# Reading the interface of a minibinder for an Hsp90 activator homologue

The target is a protein from Rhodobacterales that contains an Activator of Hsp90 ATPase homologue 1/2-like C-terminal domain. Its site combines helices, strands and loops, with aromatic and methionine side chains among polar ones.

The target sequence, possibly a single domain of the protein: MDPFAFNPDTDLELTRTVSATPATLWRCLTDPDLLAQWFCPKPWQVRGAVIDPRPGGIFHTPMFGPNGETQDAGPGCVLIADEGRTFAFTDAMTPGFHPKGSAFLTGVYMLEATEAGTKVTARALHADGATRDSHESMGFFDGWGTAIDQLGDLASTL

The starting design, a 64-residue minibinder with two helices: SVKAKGRGLYMALSILFLLDMSLEYIDENSGDEEERERARRQRAETQKLLAKYVKMYRAIKKKE

The predicted pose of the binder on its target:
Amino acid sequence: MDPFAFNPDTDLELTRTVSATPATLWRCLTDPDLLAQWFCPKPWQVRGAVIDPRPGGIFHTPMFGPNGETQDAGPGCVLIADEGRTFAFTDAMTPGFHPKGSAFLTGVYMLEATEAGTKVTARALHADGATRDSHESMGFFDGWGTAIDQLGDLASTL
Amino acid sequence: SVKAKGRGLYMALSILFLLDMSLEYIDENSGDEEERERARRQRAETQKLLAKYVKMYRAIKKKE
Repeated sequence: MDPFAFNPDTDLELTRTVSATPATLWRCLTDPDLLAQWFCPKPWQVRGAVIDPRPGGIFHTPMFGPNGETQDAGPGCVLIADEGRTFAFTDAMTPGFHPKGSAFLTGVYMLEATEAGTKVTARALHADGATRDSHESMGFFDGWGTAIDQLGDLASTL
Repeated sequence: SVKAKGRGLYMALSILFLLDMSLEYIDENSGDEEERERARRQRAETQKLLAKYVKMYRAIKKKE
């Protein structure tokens, strides 16, 4: 069951079946040291991640590029932490559900156990169609697809 | 290595897009004119880089 009403005009998603349990993938989503190993396409890396996996908790994943680039929009907010099932976070709020002035997306990871492992659905929710279309044109499928492939590779080692 | 270049460009584009959104917010909402002017100048540079990287990404995707 999809607990969100997917809207193709504003939302993007992709799905992968990963040969790991929902419990293993939950660790990879919520343990900052594990998340740092897969969350952005290499050779970019997350450093200094802080994750408190509860509604209103911090979600902060500063990113660093190979040529000294940095990306840090500041701490975001966890919306859902249904262990082994759904993890959702947003850059529209700071921890404690406080609204921010600008936002790019709400991210949702849904885990469904299967006989082959886990079906992972990664979804990006945007404020409007223009933002959704920009994200797709920038290479959402290339970037998020690579990250989830890296997640699967990491999980296979655990 | 076309896929590796695509991964790098996604990150560069995403960062620049997020920066542009933040600078737009400052330009529209700051009460400090000096801050708004700095945001506009920085936005102009950000948009130049966005245009450059969009062209690079499109060129890579044409070759796939």

Every structure and outcome here is computed rather than measured. Each candidate is made from and ranked against the parent, the best design so far, and mutations are always in the binder.

## Contacts along the two helices

Does arginine in place of Met21 undermine what the starting design does well? Yes, predicted binding is worse. Met21, on the first helix, rests against the target's Phe104, and with arginine the binder cannot be placed reliably. A charge may be unwelcome beside that ring.

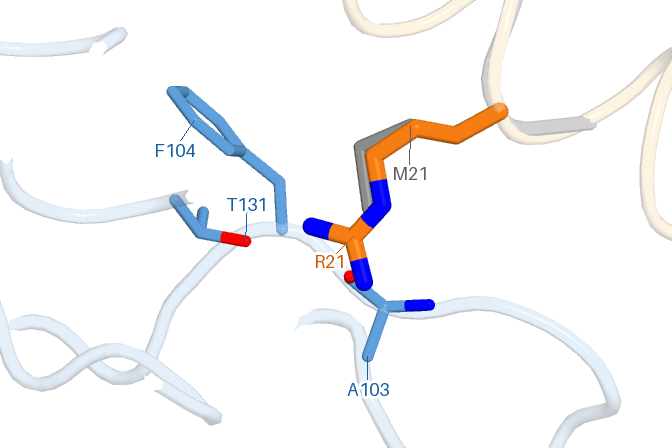
Arginine in place of Met21, laid onto the parent's pose near target Ala103, Phe104 and Thr131, with the old side chain gray, the new orange and the target's residues blue. Dashes in these pictures mark polar contacts in a single prediction; the description keeps to bonds found in a majority of the models.

Are alanine in place of Arg7 and methionine in place of Val54 deleterious to binding? No, they are predicted to be highly advantageous. Ala7 keeps arginine's contact with the target's Thr146 and adds Pro41. On the second helix, Met54 reaches the target's Ser137 and Met138, where valine had no consistent partner. Either could help by adding nonpolar contact, and both carry forward.

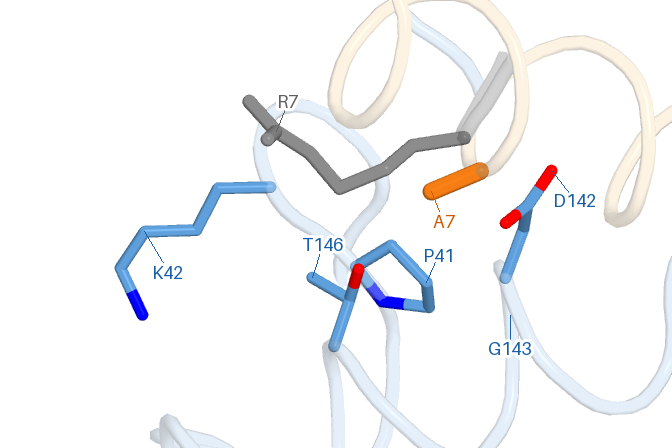
Alanine in place of Arg7, near target Pro41 and Thr146.

Does arginine in place of Leu18 weaken or strengthen the grip? It strengthens the modelled grip, and this candidate becomes the parent. Both side chains lie against the target's Phe104, as arginine's long hydrocarbon stem allows. The binder's Met21 also picks up the target's Ala103, but these contacts hardly explain the gain.

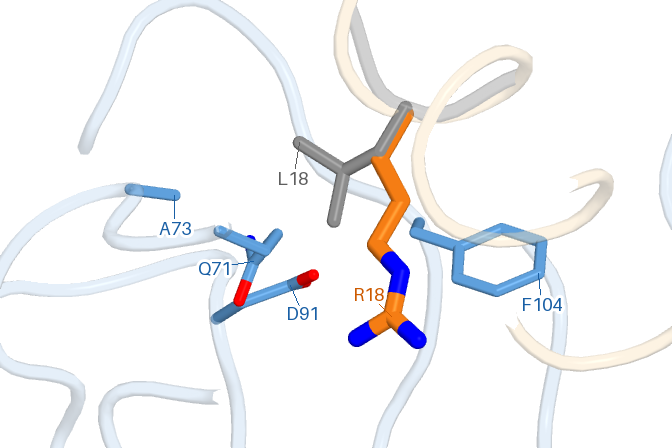
Arginine in place of Leu18, near target Asp91 and Phe104.

Does restoring arginine in place of Ala7 bring stronger binding? No, predicted binding weakens greatly. The contact with the target's Pro41 disappears, as does that between binder Met21 and target Ala103. Since Met54 is still present, this isolates the value of alanine, whose small size probably lets the helix settle closer.

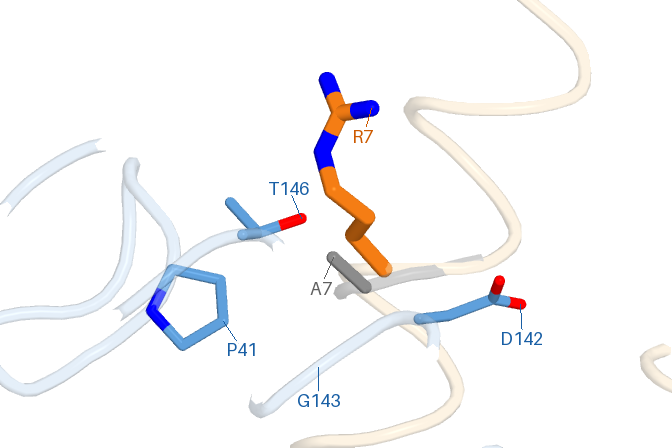
Arginine in place of Ala7, near target Pro41 and Thr146.

## Around the target's Met138 and Asp142

How do glutamine in place of Tyr10 and phenylalanine in place of Met11 affect recognition? Predicted recognition suffers badly, and no dependable arrangement emerges. In the parent, Tyr10 hydrogen-bonds to the target's His135 and Trp144 while nestling among Met138, Gly139, Phe140 and Gly143. Met11 meets the target's Cys40, Pro41 and Trp44. Glutamine probably cannot fill the ring's space, though the rigid phenylalanine may share the blame.

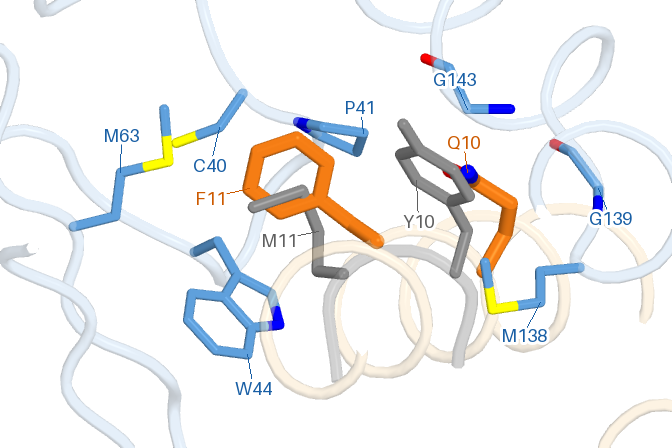
Glutamine in place of Tyr10 and phenylalanine in place of Met11, near target Trp44 and Met138.

Do histidine in place of Tyr57 and asparagine in place of Lys61 undermine the parent? Yes, severely, in the prediction. These second-helix residues normally hold the target's Asp142, tyrosine by a hydrogen bond and lysine by a salt bridge. The shorter replacements lose both links: His57 retains only the target's Met138, and Asn61 has no stable contact.

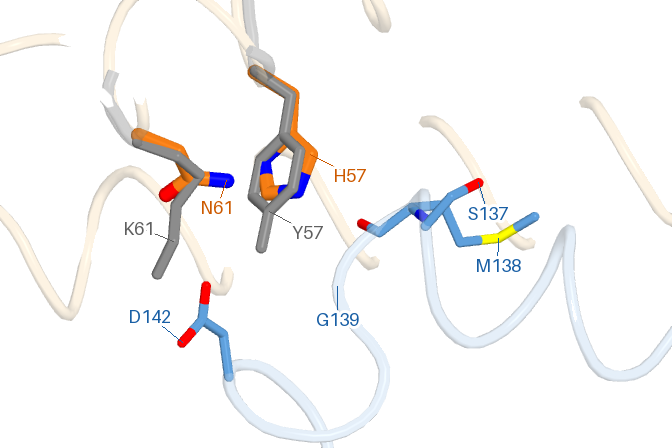
Histidine in place of Tyr57 and asparagine in place of Lys61, near target Met138 and Asp142.

Are glutamine in place of Tyr25 and valine in place of Tyr57 deleterious? Yes, computed binding is far worse. Tyr25 leans on the target's Gly101, and glutamine adds a hydrogen bond to that backbone and a contact with Ser102. Val57, however, loses the target's Met138, Gly139 and Asp142 and only grazes Ser137, making it the likelier cause.

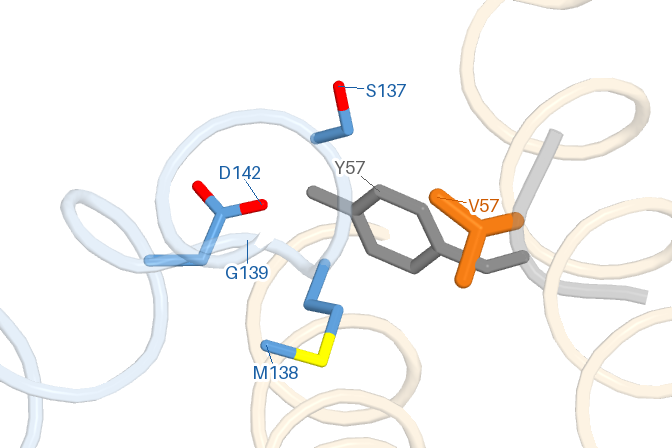
Valine in place of Tyr57, near target Ser137 and Asp142.

Do isoleucine in place of Tyr10 and tyrosine in place of Met11 loosen or tighten the grip? They loosen the predicted grip greatly, leaving the binder's position uncertain. Isoleucine cannot reproduce tyrosine's hydrogen bonds, and a ring at position 11 may fit beside the target's Trp44 less readily than flexible methionine.

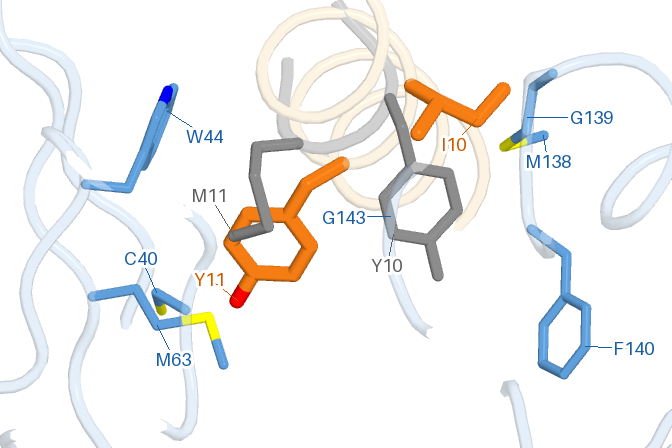
Isoleucine in place of Tyr10 and tyrosine in place of Met11, laid onto the parent's pose near target Trp44 and Met138.

Do asparagine in place of Tyr57 and glutamine in place of Lys61 produce stronger binding? No, much weaker binding is expected. Asn57 hydrogen-bonds to the backbone of the target's Ser137, while Gln61 merely brushes its Gly139 and Asp142. That seems a poor exchange for the ring's packing and the bonds to the aspartate.

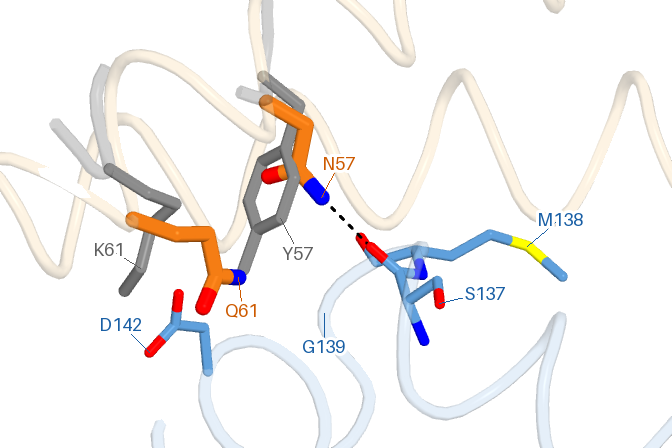
Asparagine in place of Tyr57 and glutamine in place of Lys61, near target Ser137 and Asp142.

## From the target's Phe104 loop to Asp142

What do phenylalanine in place of Arg18 and histidine in place of Lys61 do to recognition? Modelled recognition suffers. Phe18 keeps the target's Phe104 and adds Ala73, Asp91 and Ala103, and binder Ser22 gains a hydrogen bond to target Ser102. But His61 trades the salt bridge with the target's Asp142 for a hydrogen bond. Losing either positive charge may outweigh the extra packing.

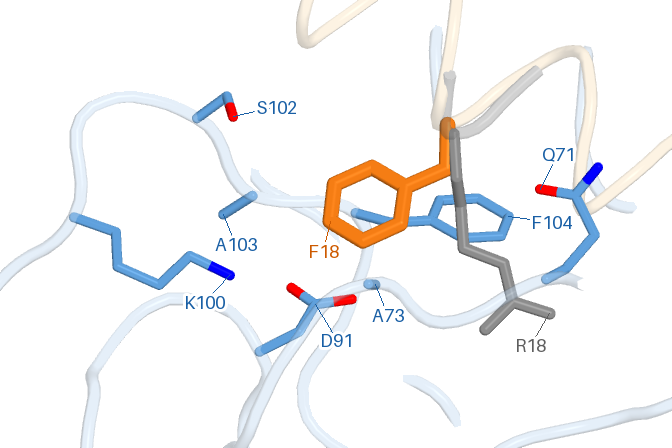
Phenylalanine in place of Arg18, near target Ala73, Asp91, Ala103 and Phe104.

Do tyrosine in place of Gly6 and phenylalanine in place of Ser14 undermine the interface? Yes, predicted binding falls sharply. Both first-helix positions were only lightly engaged; now Tyr6 presses on the target's Asp142, and Phe14 on its Met63 and Phe104. Binder Arg18 gains a salt bridge to target Asp91, while Met21 loses target Ala103. The rings may crowd the interface, but the contacts do not explain so large a fall.

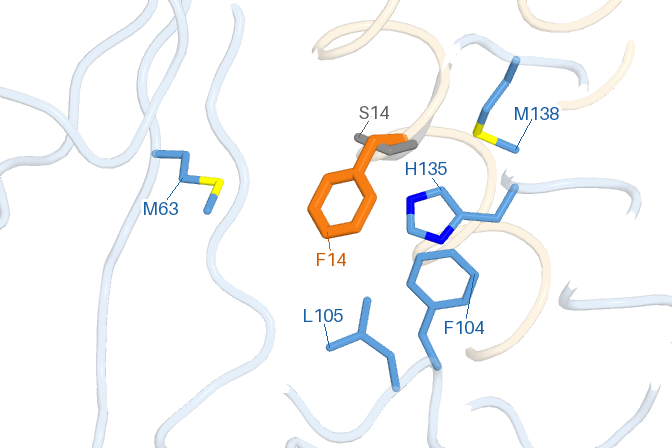
Phenylalanine in place of Ser14, near target Met63 and Phe104.

Is arginine in place of Gly6 deleterious? No, it is predicted to be neutral, and the parent stays. Arginine forms a salt bridge with the target's Asp142, which glycine scarcely reaches. With the binder's Lys61 already paired there, another positive charge may add little.

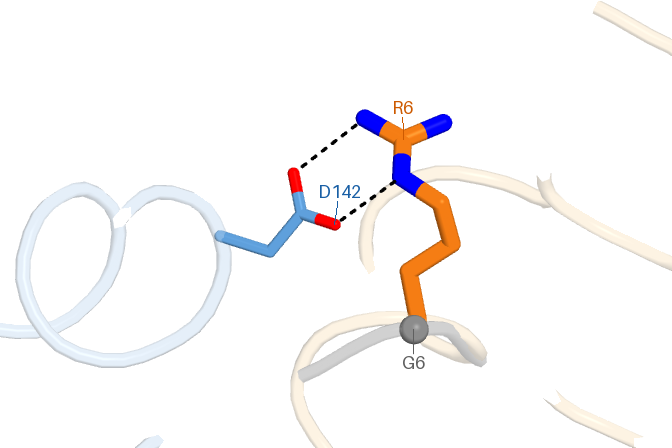
Arginine in place of Gly6, beside target Asp142.

Do glycine in place of Ile15 and leucine in place of Met21 weaken or strengthen the grip? Neither: the computed grip is essentially unchanged, and the pair is not kept. Gly15 gives up the target's Trp44 and most contact with Gln71, while Leu21 keeps the target's Phe104 but loses Ala103. New bonds may compensate, from the binder's Met11 backbone to target Gln71 and from Arg18 to target Asp91.

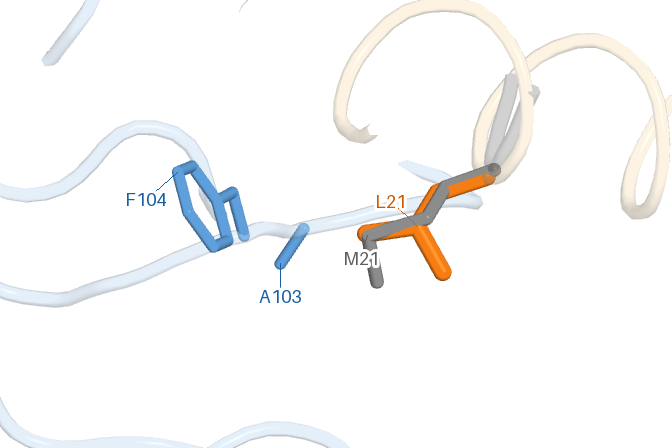
Leucine in place of Met21, near target Ala103 and Phe104.

## Facing the target's helices

Do glutamine in place of Tyr10 and threonine in place of Ser22 bring stronger binding? No, predicted binding is far weaker, with no trustworthy placement. Ser22 only skims the target's Ser102, so suspicion falls on the loss of Tyr10 and its bonds to target His135 and Trp144. The earlier candidates lacking this tyrosine fare similarly, although none changes it alone.

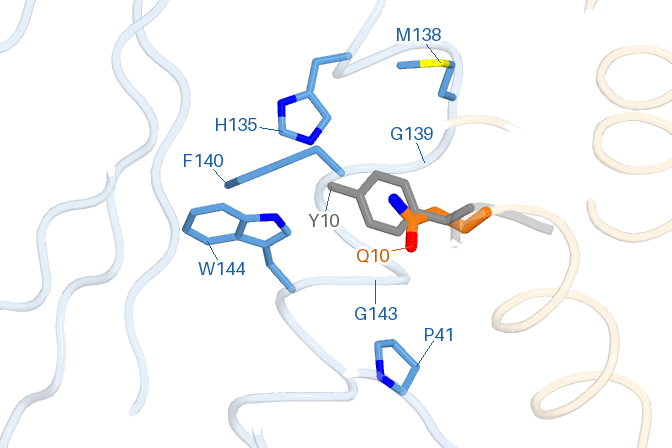
Glutamine in place of Tyr10, near target His135, Met138 and Trp144.

How does aspartate in place of Phe17 affect recognition? It suffers in the prediction. This first-helix ring spans the target's Phe104, Thr131, Ser134 and Met138, and aspartate keeps only the last. A short, charged side chain presumably covers this partly hydrophobic patch poorly.

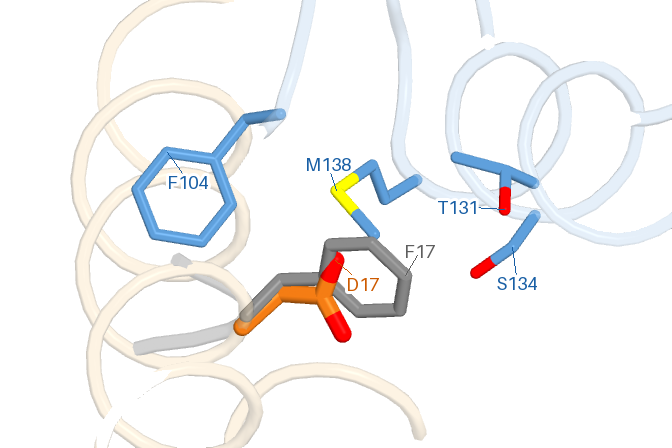
Aspartate in place of Phe17, near target Phe104, Thr131, Ser134 and Met138.

Does glutamine in place of Ala7 undermine the parent's fit? Yes, modelled binding is worse. Glutamine gains a hydrogen bond to the target's Thr146 but, like arginine, loses its Pro41. Close packing seems to matter more here than a polar bond.

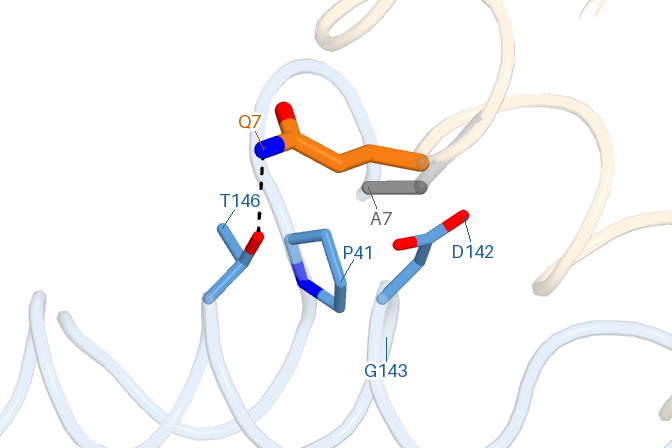
Glutamine in place of Ala7, near target Pro41 and Thr146.

Is phenylalanine in place of Lys61 deleterious? Yes, binding is expected to weaken. The uncharged ring makes only glancing contact with the target's Asp142. Because this mutation comes alone, it is the clearest evidence that lysine's salt bridge contributes.

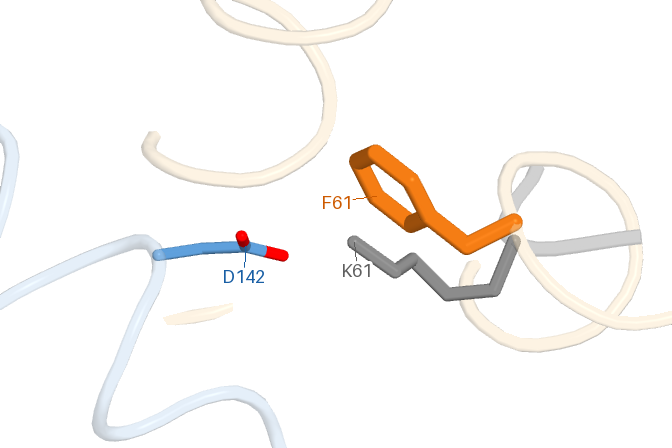
Phenylalanine in place of Lys61, beside target Asp142.

## The edges by the target's Asp142 and Trp44

Do leucine in place of Gly6 and isoleucine in place of Ala12 loosen or tighten the grip? They tighten the predicted grip, and both carry forward. Leu6 settles against the target's Asp142, which glycine hardly met. Ile12, like alanine, just grazes the target's Trp44, and now Glu69 too, while binder Met21 loses target Ala103. Added packing or a steadier helix without glycine could account for the gain, but neither mutation can be credited alone.

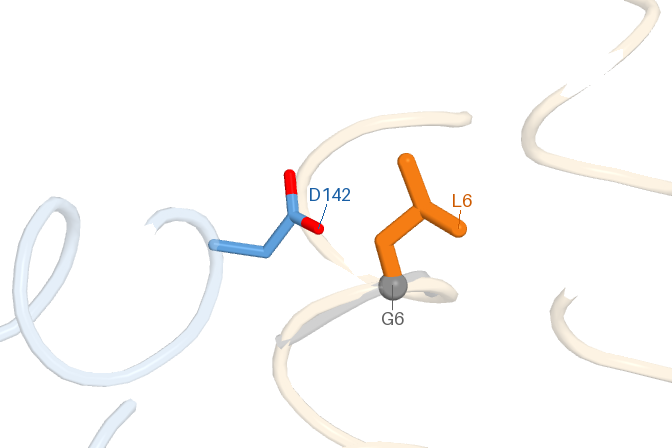
Leucine in place of Gly6, beside target Asp142.

What effect do methionine in place of Gly8 and alanine in place of Ile15 have on recognition? Predicted recognition looks essentially the same, so the parent stays. Position 8 moves from a faint touch on the target's Trp44 to contact with its Pro43 and Pro66. Ala15 loses the target's Trp44 but keeps Gln71, which gains hydrogen bonds with the binder's Ser14, Arg18 and Met11 backbone. Gains and losses may cancel.

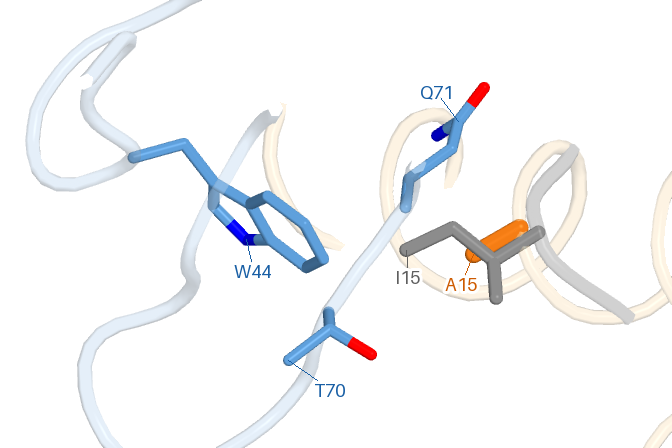
Alanine in place of Ile15, near target Trp44 and Gln71.

## The whole interface

The best design carries Leu6, Ala7, Ile12, Arg18 and Met54. Its predicted binding is far better than the starting design's, and its interface is modelled with confidence.

Its sequence: SVKAKLAGLYMILSILFRLDMSLEYIDENSGDEEERERARRQRAETQKLLAKYMKMYRAIKKKE

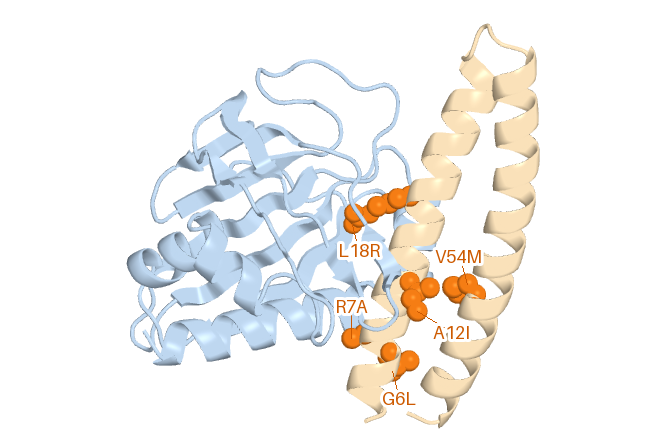
The final complex, with the target pale blue, the binder pale orange and side chains that differ from the start as orange spheres.

So what does this target want from a binder? On the first helix, the predictions favor tyrosine at 10, bonding to the target's His135 and Trp144, and a small alanine at 7 against its Pro41. Around the target's Phe104, they favor phenylalanine at 17, arginine at 18 and a nonpolar side chain at 21. On the second helix, they favor tyrosine at 57 and a positive lysine at 61, both holding the target's Asp142.

The binder's Leu6, Met11, Ile12 and Met54 belong to the favored design, though their separate contributions are unresolved, and position 15 appears tolerant of smaller residues. The predictions argue against long polar side chains at 7, aspartate at 17, arginine at 21, large rings at 6 and 14 together, and giving up Tyr10 or the bonds to the target's Asp142.